# Substitutions in a minibinder against a peptidase inhibitor family I36 protein

Target, peptidase inhibitor family I36: MTRSPAVRRLTGVALAATAVTGLTLTTAGPASAATNKNGNVESGEFGLYYNSNYAGCVFDLLNSDGNFSGDYFRSSTSSQTCPGQGQSTDNNTASYWNRDVTAWEVYTKAGRAGIEGYLPLGYYGNASVTFKNEISSAYYF

Starting binder: QISKLLEEIRKFVEEVKKEYSDPDEILKVIFENIPALKKFHEKHQGKVGPMTREEFVEKLKEEEQ

All structures and effects on binding described here were computed rather than measured.

## P35W/P50F

Binder P35 had no steady target contact, while loop residue P50 packed against target Y96, G117, Y118, L119 and F131. Replacing both was predicted to impair binding greatly, and the starting design was retained. No reliable complex emerged. Phenylalanine may have fitted the proline's site poorly, although its effect was not separated from that of P35W.

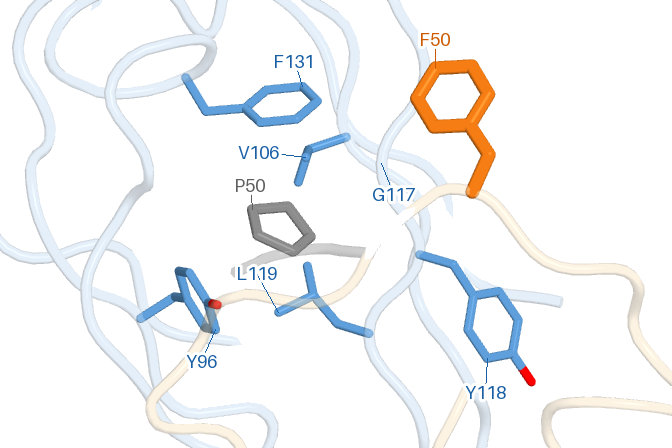
P50F is overlaid on the earlier pose, with the old side chain gray, the new one orange and target residues, including Y96, Y118 and F131, blue. Throughout, dashed lines are the polar contacts of just the one model drawn; the discussion ignores those that don't recur across predictions.

## E32D/R53E

Binder E32 made no lasting contact, whereas R53 in helix 4 formed salt bridges with target E105 and E116 and lay against Y118. Predicted binding was essentially unchanged, and the substitutions were not kept. In a shifted pose, E53 still touched target Y118 but brought a like charge near E105. The salt bridges therefore seemed dispensable in this design.

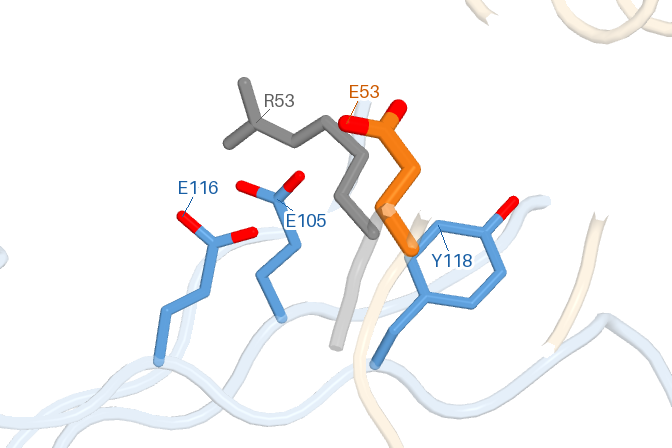
R53E is shown with target E105, E116 and Y118.

## E32M/F56A

Binder E32 in helix 2 had no regular partner, and F56 in helix 4 rested on target Y118 and P120. The pair was computed to be favorable and gave the best design so far. M32 made no steady contact, and A56 reached only Y118. As the pose shifted, binder Q45 traded its backbone hydrogen bonds and its packing on target Y123 for a bond to the side chain of target Y124. These contacts did not clearly explain the gain.

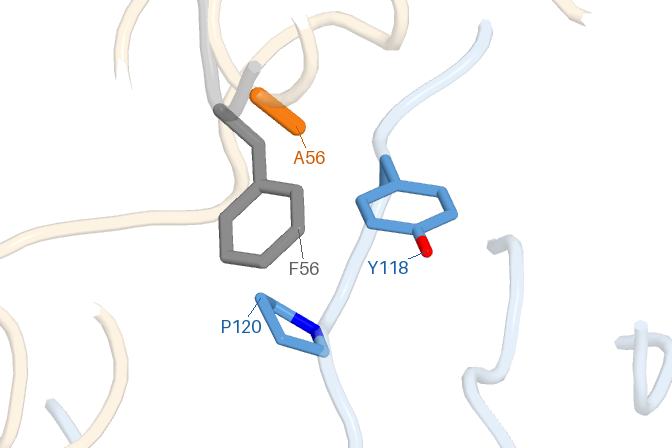
F56A is shown with target Y118 and P120.

## L27Y/G46A/P50S

Binder L27 touched target V101 and L121, G46 shared a backbone hydrogen bond with target Y124, and P50 sat against target V106, G117 to L119 and F131. The result was a large predicted loss, and the design was discarded. The binder could not be placed with confidence. Crowding at position 27 or an altered loop conformation could have been responsible.

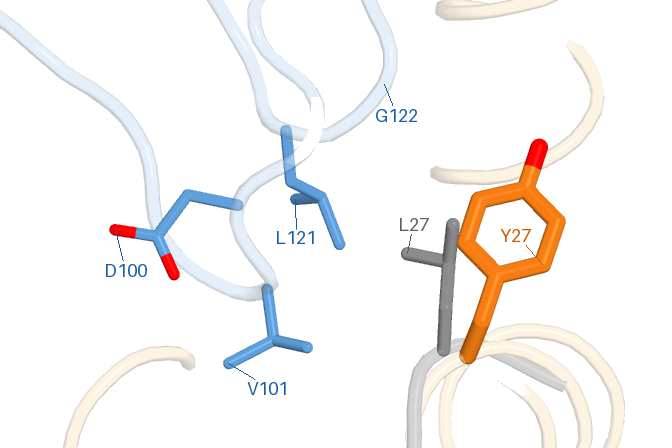
L27Y is overlaid on the earlier pose beside target D100, V101, L121 and G122.

## F31L/K47I

Binder F31 in helix 2 grazed target L121, and the backbone of loop residue K47 hydrogen-bonded to target Y123. This design was expected to be a much weaker binder and was dropped. I47 packed against Y123 and made backbone hydrogen bonds to target Y96 and Y124, but L31 lost contact and binder Q45 lost its bond to Y124. The new loop contacts apparently did not compensate.

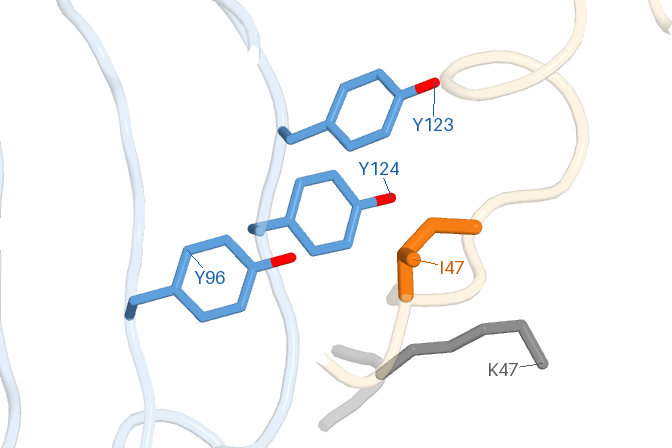
K47I is shown in the new pose with target Y96, Y123 and Y124.

## I26Q/P50E

Binder I26 in helix 2 lay on target V101, and P50 occupied the patch around target L119 and F131. Together the substitutions were predicted to destabilize the complex strongly, so the best design so far stood. Q26 still touched V101, and E50 hydrogen-bonded to target Y96 and S128 while keeping much of the proline's packing. The contacts offered no clear reason for the loss.

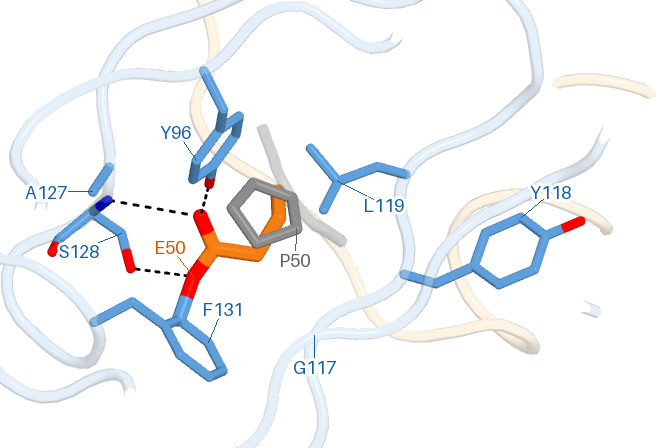
P50E is shown with target residues including Y96, L119, S128 and F131.

## L6R/L37V

Binder L6 in helix 1 contacted target Y118 and F141, and L37 in helix 3 met target L121. The change was computed to be highly unfavorable and was rejected. No dependable pose was found. A charge against aromatic rings and a shorter side chain at position 37 may each have disrupted hydrophobic packing.

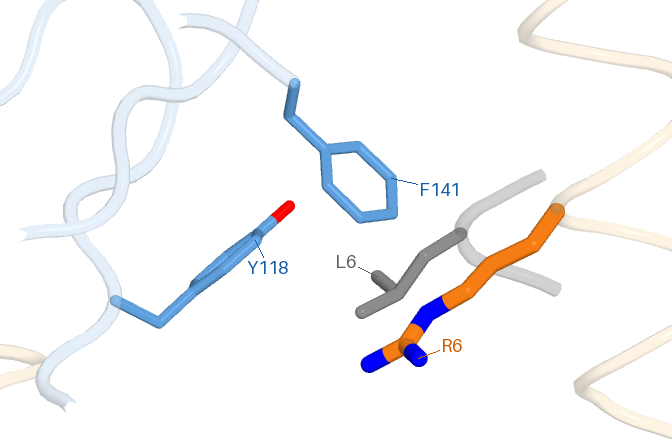
L6R is overlaid on the earlier pose beside target Y118 and F141.

## R10K/F31L/L37M

Binder R10 lay against target F141, while L37 and, marginally, F31 touched target L121. Predicted binding was severely impaired, and none of the substitutions was kept. The complex was too uncertain to assign contacts. Earlier designs altering F31 or L37 had also fared poorly, suggesting that packing near L121 was sensitive to shape.

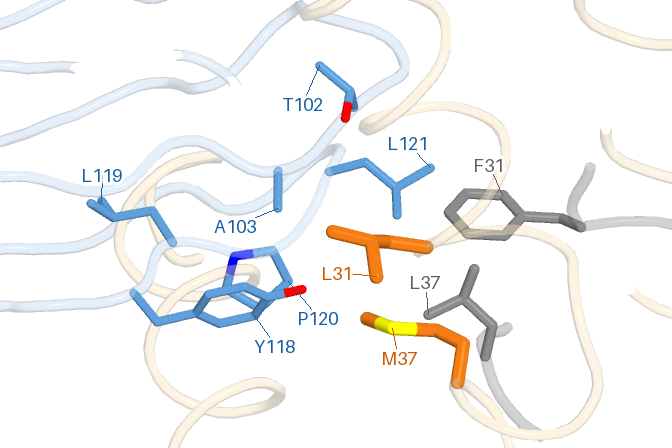
L37M and F31L are overlaid on the earlier pose near target residues including P120 and L121.

## K4E/F12Y/I26Q

Binder K4 and F12 in helix 1 lacked steady target contacts, and I26 packed against target V101. The combination was predicted to improve binding and became the best design so far. In a shifted pose, E4 remained free, Y12 brushed target R8 and Q26 stayed on V101, joined by binder K17 and I30. Binder Q45 switched its hydrogen bond to the backbone of target Y124. Fuller coverage of the hydrophobic V101 may have helped, but no single substitution could be credited.

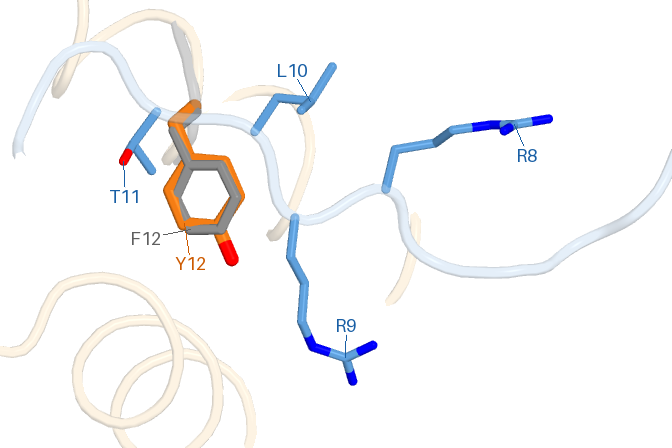
F12Y is shown in the new pose with target R8, R9, L10 and T11.

## I34M/M51F

Binder I34 made glancing contact with target L15. Loop residue M51 paired its backbone with target Y118 and packed against Y118 and P120. The design was expected to be a weaker binder and was set aside. M34 had no steady contact, and F51 kept the backbone bond but packed against target P120 and Y123. Lost packing on Y118, and between binder F31 and target L121, may have contributed.

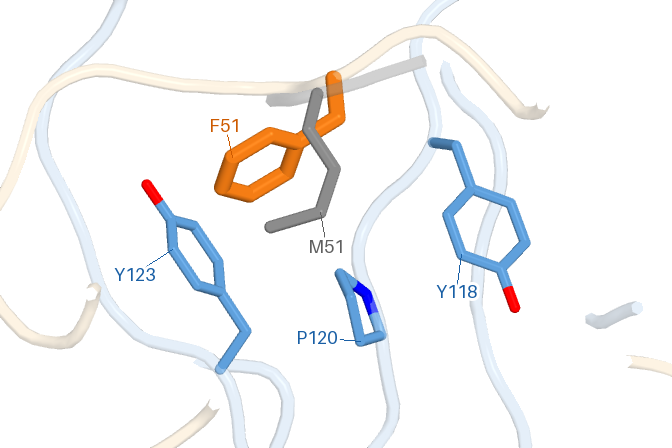
M51F is shown with target Y118, P120 and Y123.

## Q26F/K47S/E64L

Binder Q26 touched target V101, the K47 backbone bonded to target Y123, and E64 in helix 4 lay on target V13. A large predicted loss ruled this design out. F26 and S47 kept the same partners, while L64 moved to target A6. Binder I30 left V101, and binder M51 and R53 stopped packing against target Y118, which may have outweighed the contacts gained elsewhere.

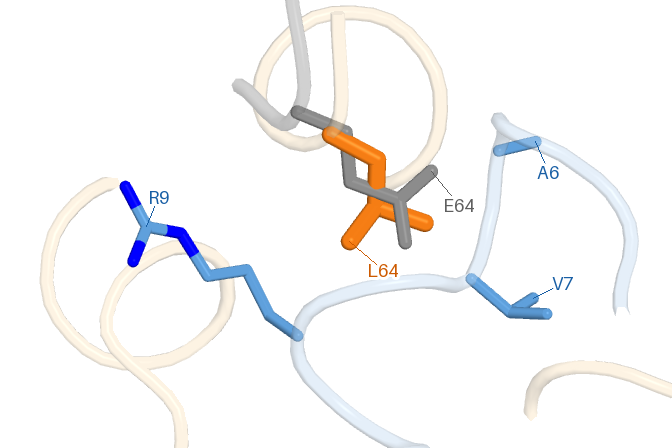
E64L is shown in the new pose with target A6, V7 and R9.

## R10Q/Q45Y

Binder R10 contacted target F141. Loop residue Q45 hydrogen-bonded to the backbone of target G122 and Y124 and packed against Y124. The substitutions were predicted to destabilize the complex greatly and were not adopted. No reliable pose remained, possibly because tyrosine could not reproduce the bonds of the glutamine amide, although R10Q may also have mattered.

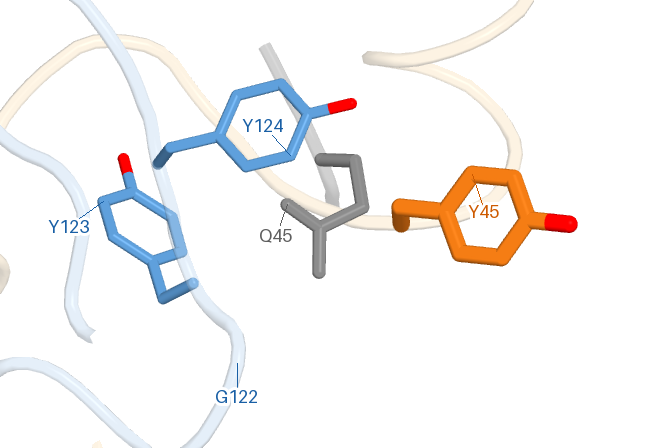
Q45Y is shown with target G122, Y123 and Y124.

## L27Q/Q45A

Binder L27 sat against target V101 and L121, and Q45 bonded to the backbone of target G122 and Y124. This pair was computed to be strongly unfavorable and was discarded. Q27 only skimmed V101, L121 and G122, while A45 touched Y124 without hydrogen bonding. Looser hydrophobic packing and the missing amide were both plausible causes.

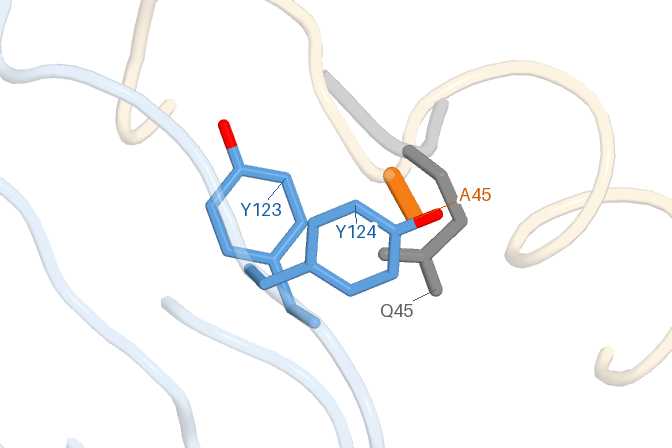
Q45A is shown in the new pose with target Y123 and Y124.

## Y12L/F40N

Binder Y12 lightly touched target R8, and F40 in helix 3 packed against target P120. The design was expected to bind far more weakly and was dropped. Its position on the target was uncertain. A small polar asparagine was probably a poor replacement for a ring lying against proline, though Y12L could have contributed.

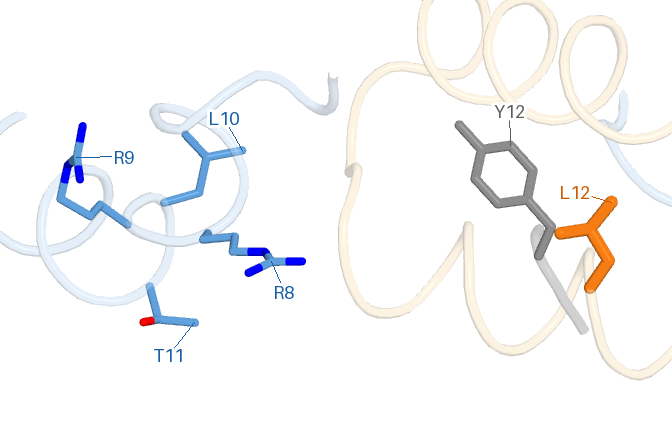
Y12L is shown with target R8, R9, L10 and T11.

## L5H/P23R

Binder L5 contacted target V13, and P23, at the start of helix 2, rested on target S43 and G44. The predicted loss was large, and neither substitution was retained. H5 made no steady contact, R23 touched only S43, and binder D24 lost a hydrogen bond to S43. The compact proline may have helped seat this end of the helix.

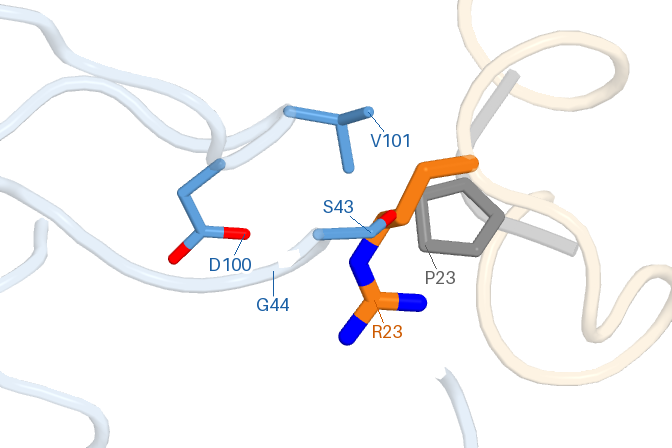
P23R is shown in the new pose with target S43, G44, D100 and V101.

## P50E/A56F

Binder P50 lay against target V106, G117 to L119 and F131, and A56 touched target Y118. The pair was predicted to stabilize the complex and was carried forward. E50 hydrogen-bonded to target Y96 and S128, and the restored F56 covered target Y118 and P120. The pose shifted, adding contacts from binder D22 and D24 to target S43 and drawing binder L6 and R10 off target F141. The added bonds and aromatic packing may have acted together, since E50 had formed the same bonds in the unfavorable I26Q/P50E design, which carried A56 and lacked K4E/F12Y.

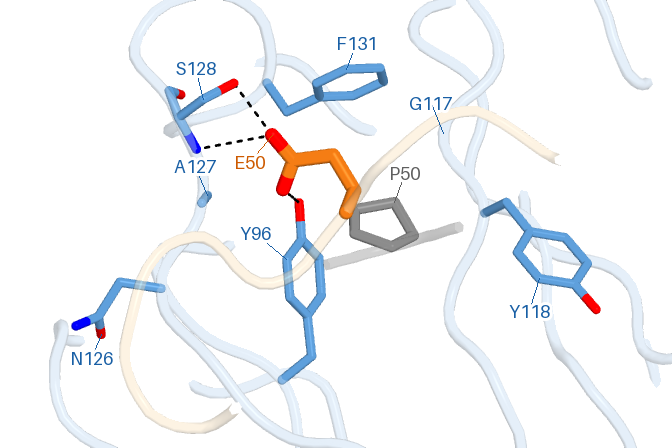
P50E is shown with target residues including Y96, Y118, S128 and F131.

## P23A/F56N

Binder P23 packed against target S43 and G44, and F56 against target Y118 and P120. Replacing them was predicted to impair binding sharply, so both stayed. No trustworthy complex was obtained. Either site could have been responsible, although the earlier tolerance of A56 suggested that losing the ring was not the whole explanation.

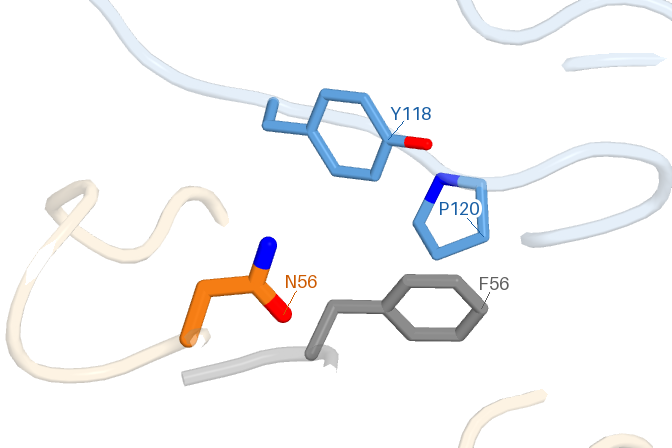
F56N is overlaid on the earlier pose beside target Y118 and P120.

## D22I/K47L

Binder D22 hydrogen-bonded to target S43, and K47 paired its backbone with target N126. The design was computed to be far less favorable and was rejected. It had no well-defined pose. Isoleucine could not supply the aspartate's hydrogen bond, and leucine may have disturbed the loop.

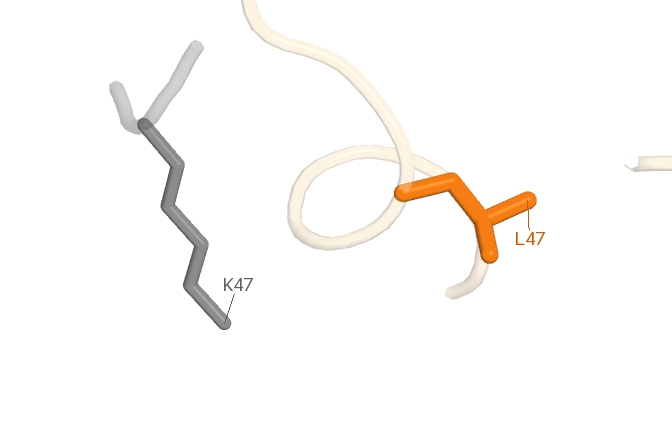
K47L is overlaid on the earlier pose, with no target residue near enough to be drawn.

## K4E/F12Y/I26Q/E32M/P50E

The best design overall came from the P50E/A56F step and was expected to be a much stronger binder than the starting design.

Final binder: QISELLEEIRKYVEEVKKEYSDPDEQLKVIFMNIPALKKFHEKHQGKVGEMTREEFVEKLKEEEQ

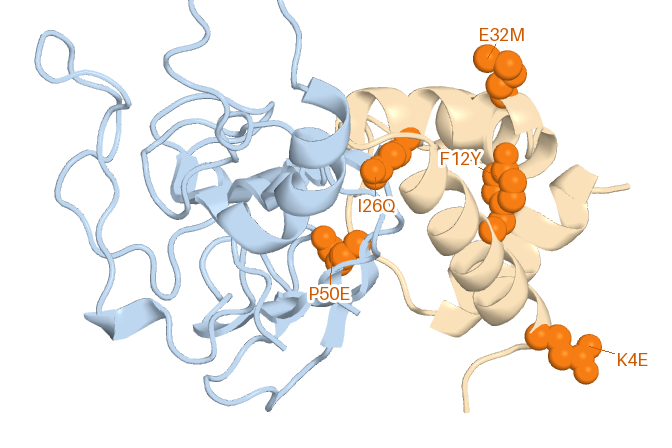
The final complex is shown with the target pale blue, the binder pale orange and side chains that differ from the start as orange spheres.

The predictions favored hydrophobic coverage of target V101 and the stretch from Y118 to Y123, supplied by aliphatic binder residues V13, L27, I30, L37 and M51 and aromatic F40 and F56. They also favored a loop that paired its backbone with target Y124, N126 and Y118 through binder G46, K47, G49 and M51, with glutamine retained at position 45.

Polar contacts flanked this surface. Binder D22 and D24, on either side of the compact P23, hydrogen-bonded to target S43, and D24 formed a salt bridge with target R99. Binder E50 suited target Y96 and S128, but its value appeared to depend on the rest of the sequence, while the salt bridges of binder R53 seemed less important.

The predictions argued against polar replacements for binder L27, F40 or F56, against altering P23, F31, L37 or Q45, and against hydrophobic residues at positions 22 and 47. Because substitutions were always made in combination, these preferences for individual positions remained inferences.